User: The target is an exonuclease domain-containing protein from Rhodococcus.

Target sequence: MLKLANSGGAGSTQAWAQQMLEPGIACILDCETTDLDGAIIELAIIDAATGNTLFDSLIDPGGIAIAPEAARVHGIEASDLLGAPMWPEIFPEIAEITASRITLAYNAPFDQGRIIAECHRYGLNPDRLGIAEQWQCVMARRSQTLGITDHLKLAGGHRAHSDVTAAHQILREIARHGIVLADRTLHLT

Starting minibinder sequence: MKKISLEEAIEILKKAYEESGNKDKEVFNNLKMAYSNYYDLFKYFSKEELEKKLKKFVKSFYPL

Model: All structures and outcomes here are computed predictions, and none is an experimental measurement.

User: The first step is Leu41Arg, in the binder's second helix, where the leucine touches target Val73. What happens?

Model: This replacement is predicted to strengthen binding greatly, and the variant becomes the running best. Arginine keeps the Val73 contact and also reaches target Glu69. Its long stem probably stands in for leucine, while its positive tip suits the acidic neighbour.

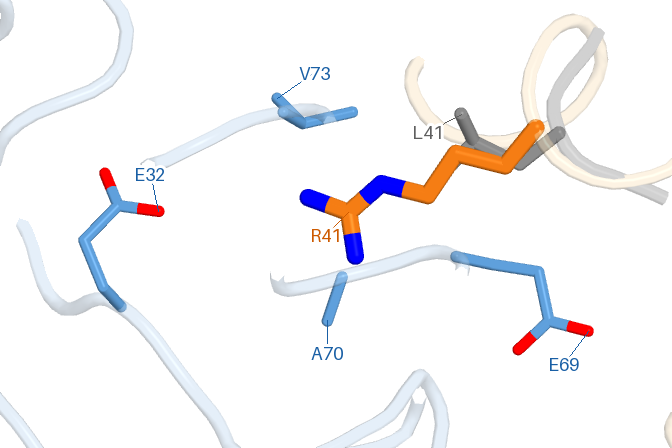
Leu41Arg is shown with target Glu32, Glu69, Ala70 and Val73, with the old side chain gray, the new one orange and target residues blue. Each close-up shows one of several predicted models, with close polar atoms joined by dashes; a bond that most other predictions lack is treated as absent in the text.

User: Binder Pro63, in the terminal loop, rests against target Ile116 and His120. What does Pro63Lys do?

Model: Predicted binding is about the same, so the running best keeps proline. Lysine finds no lasting partner on the target, which suggests that these peripheral contacts contribute little.

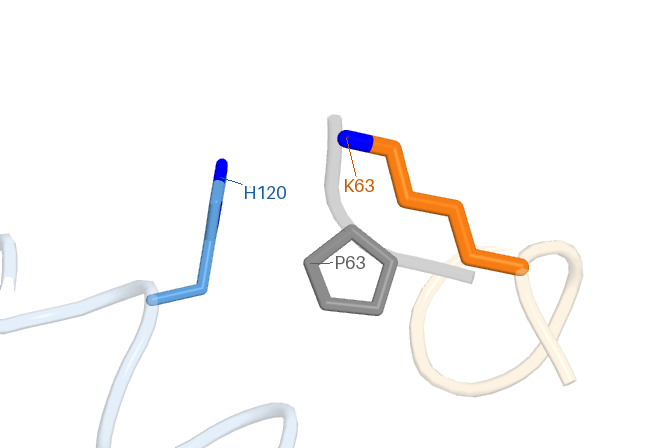
Pro63Lys is shown near target His120, with the old binder overlaid on the new pose.

User: In the binder's third helix, Lys56 forms a salt bridge with target Asp37. How does Lys56Tyr fare?

Model: It is predicted to weaken binding, and lysine stays. Tyrosine only grazes Asp37, and the likely cost is the charge pairing that a neutral ring cannot supply.

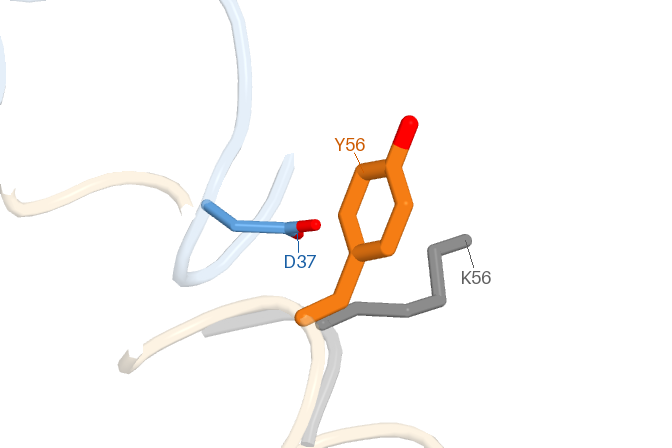
Lys56Tyr is shown beside target Asp37.

User: Binder Arg41 lies against target Glu69 and Val73. What about Arg41Phe?

Model: The result is a large predicted loss, so arginine is retained. The binder can no longer be placed reliably, leaving no new contacts to interpret. Since both leucine and phenylalanine trail arginine, a purely hydrophobic side chain seems a poorer match beside Glu69.

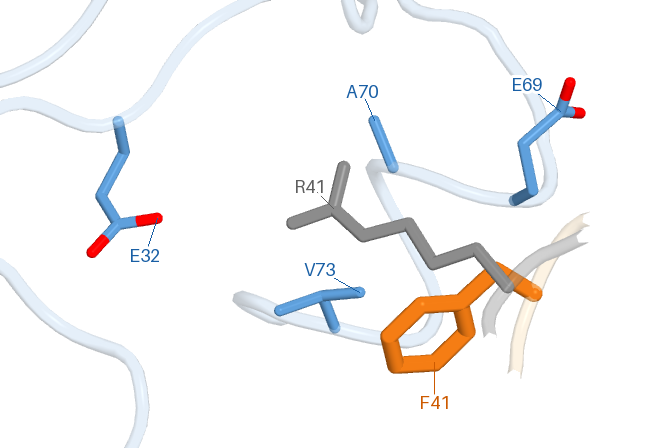
Arg41Phe appears with target Glu32, Glu69, Ala70 and Val73.

User: Phe57, in the binder's third helix, contacts target Leu36 and Phe110. What follows from Phe57Trp?

Model: There is little predicted change, and phenylalanine stays. Tryptophan touches target Leu36 and Asp37 and hydrogen bonds to the Leu36 backbone, but leaves Phe110. Elsewhere, binder Asp24, Glu26 and Val27 pick up target Lys3, while other contacts lapse, including binder Met33's backbone hydrogen bond to target Asn107. The gains and losses may cancel.

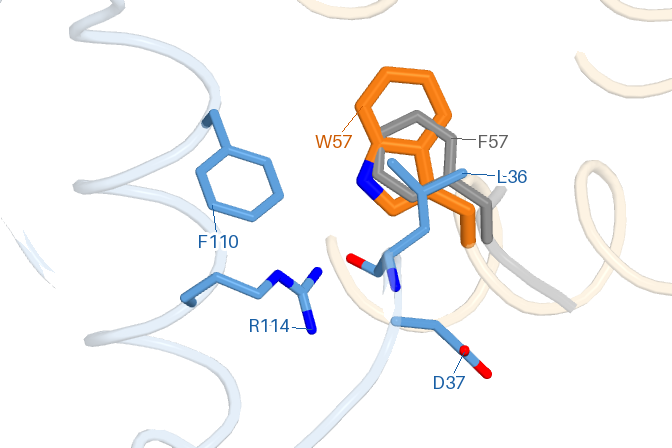
Phe57Trp is drawn with target Leu36, Asp37, Phe110 and Arg114.

User: Further along that helix, Ser60 touches target Asp37 and hydrogen bonds to target Arg114. What is the effect of Ser60Asp?

Model: It is predicted to impair binding severely and is not carried forward. No dependable bound arrangement emerges. Aspartate could in principle pair with Arg114, but it also brings negative charge near Asp37, and that repulsion may dominate.

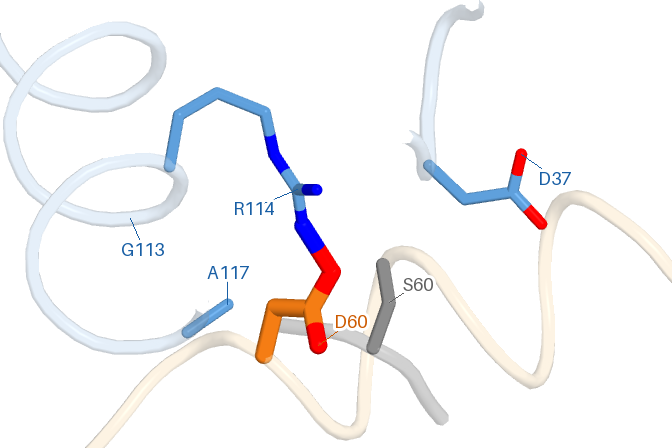
Ser60Asp is shown with target Asp37, Gly113, Arg114 and Ala117.

User: This step is Met33Val + Ala34Ile, in the binder's second helix. Both original residues hydrogen bond through their backbones to target Asn107. Met33 also touches target Pro109, Cys137, Met139, Ala140 and His151, while Ala34 meets target Pro109 and Phe110. How does the pair do?

Model: Together they are predicted to diminish binding sharply, so neither is kept. Valine retains only His151, isoleucine still meets Pro109 and Phe110, and both bonds to Asn107 disappear. Losing methionine's reach is a plausible cause, though this step alone cannot separate the replacements.

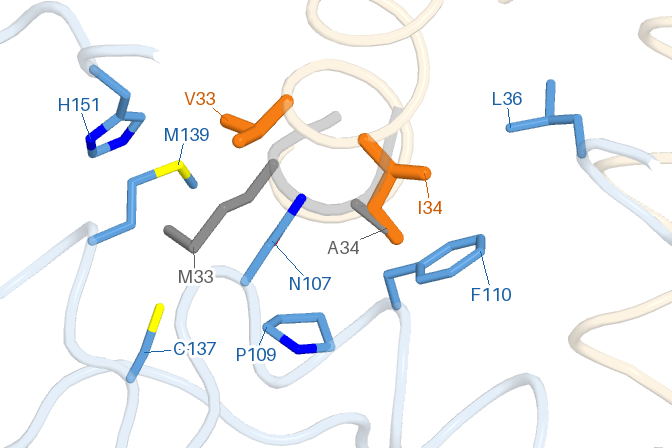
Met33Val + Ala34Ile appears with target Leu36, Asn107, Pro109, Phe110, Cys137, Met139 and His151.

User: Binder Phe45, in the loop after the second helix, leans on target Glu69. What does Phe45Trp bring?

Model: It brings a predicted loss, and the running best is unchanged. Tryptophan still touches Glu69, but binder Arg41 loses that residue, and binder Asn37 and Phe57 lose target Met139 and Phe110, respectively. The larger ring may nudge the binder out of position.

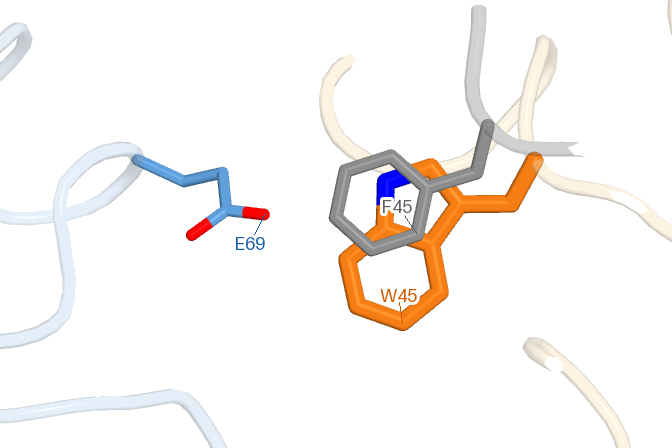
Phe45Trp is shown beside target Glu69.

User: Asn37, in the binder's second helix, hydrogen bonds to target Asn107 and touches target Met139. What happens with Asn37Tyr?

Model: Tyrosine is predicted to improve binding and joins the running best. It contacts target Tyr106, Asn107, Met139 and Lys153, hydrogen bonds to the backbone of target Leu154, and bonds to Lys153 through its own backbone. Binder Met33 loses its bond to Asn107. The benefit may come from a longer side chain with a polar tip that still fits against Met139.

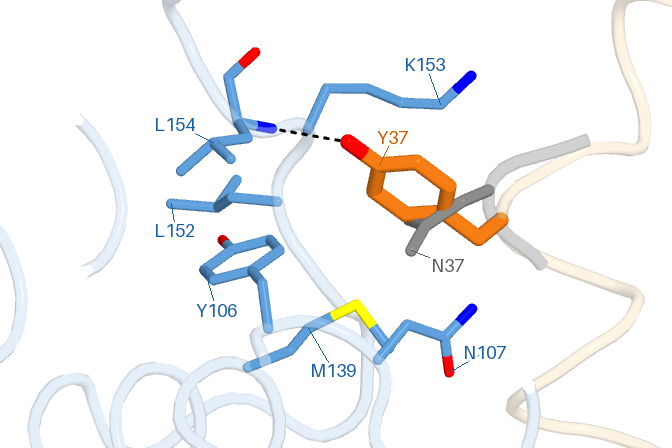
Asn37Tyr is drawn with target Tyr106, Asn107, Met139, Leu152, Lys153 and Leu154.

User: Next door, binder Tyr38 sits against target Leu36 and Phe110. How does Tyr38Leu compare?

Model: This replacement is predicted to impair binding, so tyrosine remains. Leucine holds on to Phe110 but loses Leu36, probably because it is too short to span both hydrophobic residues.

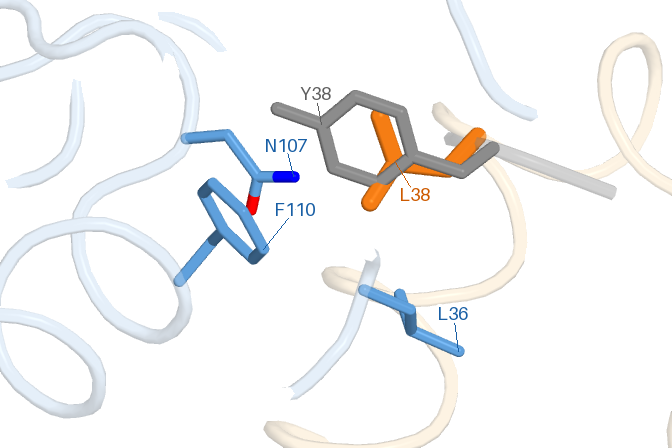
Tyr38Leu is shown with target Leu36, Asn107 and Phe110.

User: And Tyr38Phe, starting from the same contacts with target Leu36 and Phe110?

Model: Predicted binding holds about level, and the running best keeps tyrosine. Phenylalanine preserves both contacts. Set beside the leucine result, this suggests that the aromatic ring matters and the hydroxyl is dispensable.

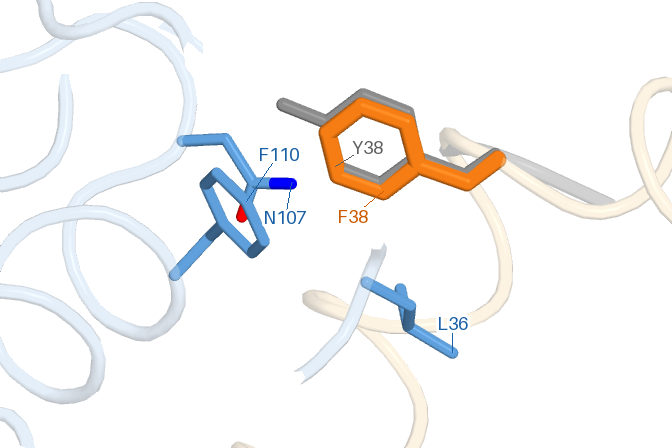
Tyr38Phe is shown with target Leu36, Asn107 and Phe110.

User: Binder Tyr37 touches target Tyr106, Asn107, Met139 and Lys153 and bonds to the target's Leu154 backbone. What does Tyr37Trp do?

Model: It is predicted to weaken binding greatly and is set aside. Tryptophan touches only Lys153 and Leu154, without tyrosine's hydrogen bonds. Its bulky double ring may not fit the space beside Met139.

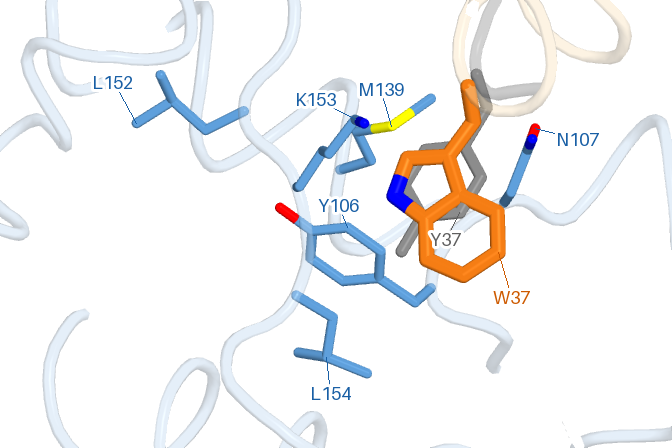
Tyr37Trp appears with target Tyr106, Asn107, Met139, Leu152, Lys153 and Leu154.

User: Phe42, in the binder's second helix, contacts target Leu36 and Glu69, while Leu64 at the binder's end has no regular target partner. What comes of Phe42Tyr + Leu64Thr?

Model: The pair is predicted to boost binding, and both enter the running best. Tyr42 keeps the old contacts and adds hydrogen bonds to target Asp35 and the Leu36 backbone, while Thr64 just brushes target His120. Target Asp37 also gains a salt bridge with binder Lys53 and a contact with binder Phe57. Tyrosine's hydrogen bonds offer a plausible explanation, but neither replacement appears alone, so the gain belongs to the pair.

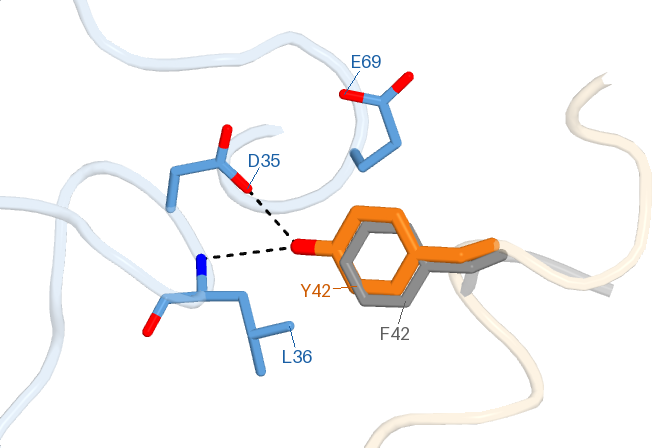
Phe42Tyr is drawn with target Asp35, Leu36 and Glu69.

User: Binder Ala34 meets target Pro109 and Phe110, and its backbone bonds to target Asn107. What about Ala34Ile by itself?

Model: It makes little difference to predicted binding, so alanine stays. Isoleucine keeps Pro109 and Phe110 but gives up the hydrogen bond, and some contacts around target Leu36 and Asp37 shift. This points to Met33Val as the likelier cause of the earlier pair's loss, although the running best has changed since then.

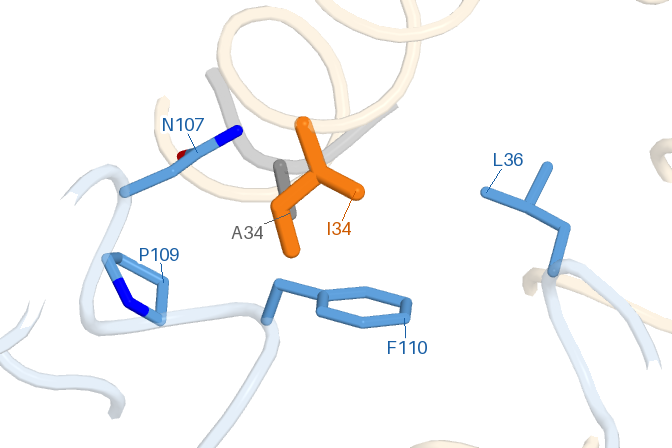
Ala34Ile is shown with target Leu36, Asn107, Pro109 and Phe110.

User: Binder Tyr37 still contacts target Tyr106, Asn107, Met139, Lys153 and the Leu154 backbone. How does Tyr37Gln fare?

Model: The two are predicted to bind about equally, and tyrosine is retained. Glutamine keeps only Met139, and binder Lys53 loses its salt bridge to target Asp37. The contacts do not readily explain the tie, though it suggests that tyrosine's wider network is not essential.

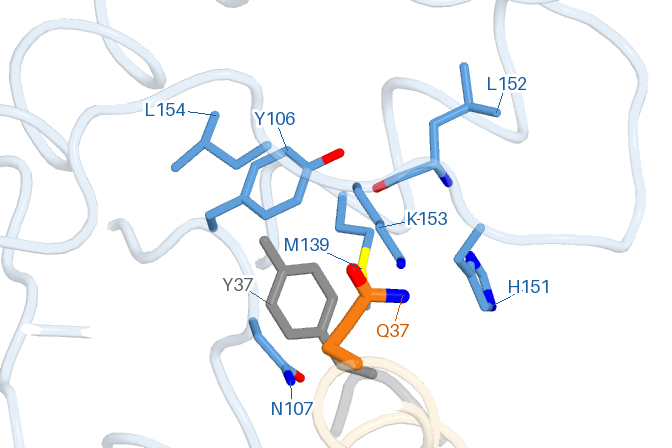
Tyr37Gln appears with target Tyr106, Asn107, Met139, His151, Leu152, Lys153 and Leu154.

User: In the binder's third helix, Phe57 touches target Leu36, Asp37 and Phe110, and Phe61 lies over target Gly113. What happens with Phe57Arg + Phe61Tyr?

Model: A large predicted loss follows, and both phenylalanines stay. The binder's position on the target becomes uncertain. A charge beside Leu36 and Phe110 could be costly, as could an added hydroxyl near Gly113, but the two effects cannot be told apart.

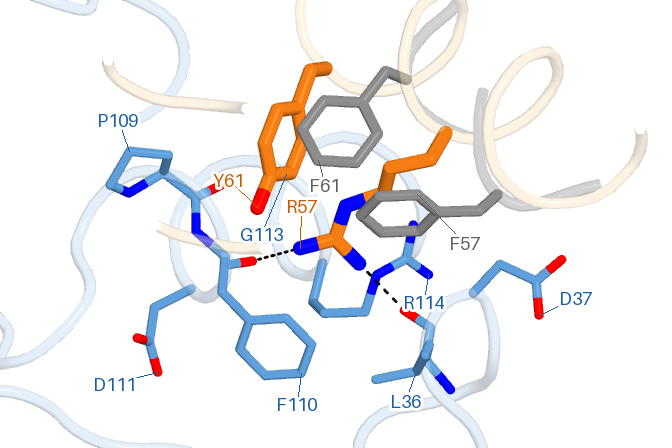
Phe57Arg + Phe61Tyr is drawn with target Leu36, Asp37, Pro109, Phe110, Asp111, Gly113 and Arg114.

User: What does Tyr37His do, given that binder tyrosine's contacts with target Tyr106, Asn107, Met139, Lys153 and Leu154?

Model: Histidine is predicted to diminish binding greatly, so tyrosine remains. It touches only Tyr106. Binder Thr64 gains a backbone hydrogen bond to target His120, but binder Lys53 and Phe57 lose target Asp37. Histidine and tryptophan both lose Met139, whereas asparagine, glutamine and tyrosine keep it, so that contact may be an important part of fitting here.

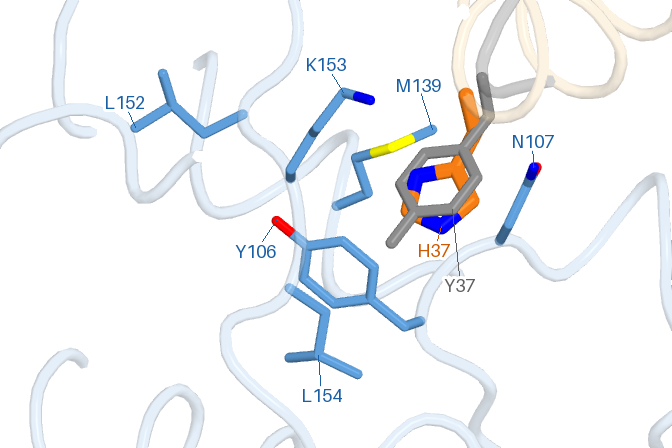
Tyr37His is shown with target Tyr106, Asn107, Met139, Leu152, Lys153 and Leu154.

User: Which design is best overall?

Model: It is the one carrying Asn37Tyr + Leu41Arg + Phe42Tyr + Leu64Thr, with a confidently modelled interface and a large predicted gain over the start.

Final sequence: MKKISLEEAIEILKKAYEESGNKDKEVFNNLKMAYSYYYDRYKYFSKEELEKKLKKFVKSFYPT

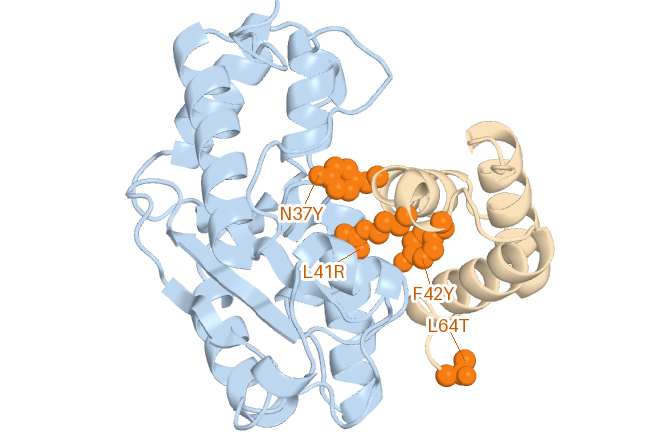
The whole final complex is shown with the target pale blue, the binder pale orange and the side chains that differ from the start as orange spheres.

User: What does this target want from a binder?

Model: The predictions favor a hydrophobic centre with charged and polar partners around it. In the centre, they favor aromatic rings at binder positions 38 and 57 against target Leu36 and Phe110, and probably a long methionine at 33 reaching target Pro109, Cys137, Met139 and His151. Binder position 37 does well with tyrosine or glutamine beside Met139.

Around this centre, they favor binder Arg41 near target Glu69 and Val73, binder Lys56 near target Asp37, and a small, neutral serine at 60 bonding to target Arg114. Binder Tyr42, favored together with Thr64, adds hydrogen bonds at target Asp35 and Leu36. Binder positions 34 and 63 tolerate the replacements tried.

On the binder, the predictions argue against phenylalanine at 41, aspartate at 60, tryptophan or histidine at 37, and the pairs Met33Val + Ala34Ile and Phe57Arg + Phe61Tyr. Leucine at 38, tryptophan at 45 and tyrosine at 56 carry smaller but clear predicted costs.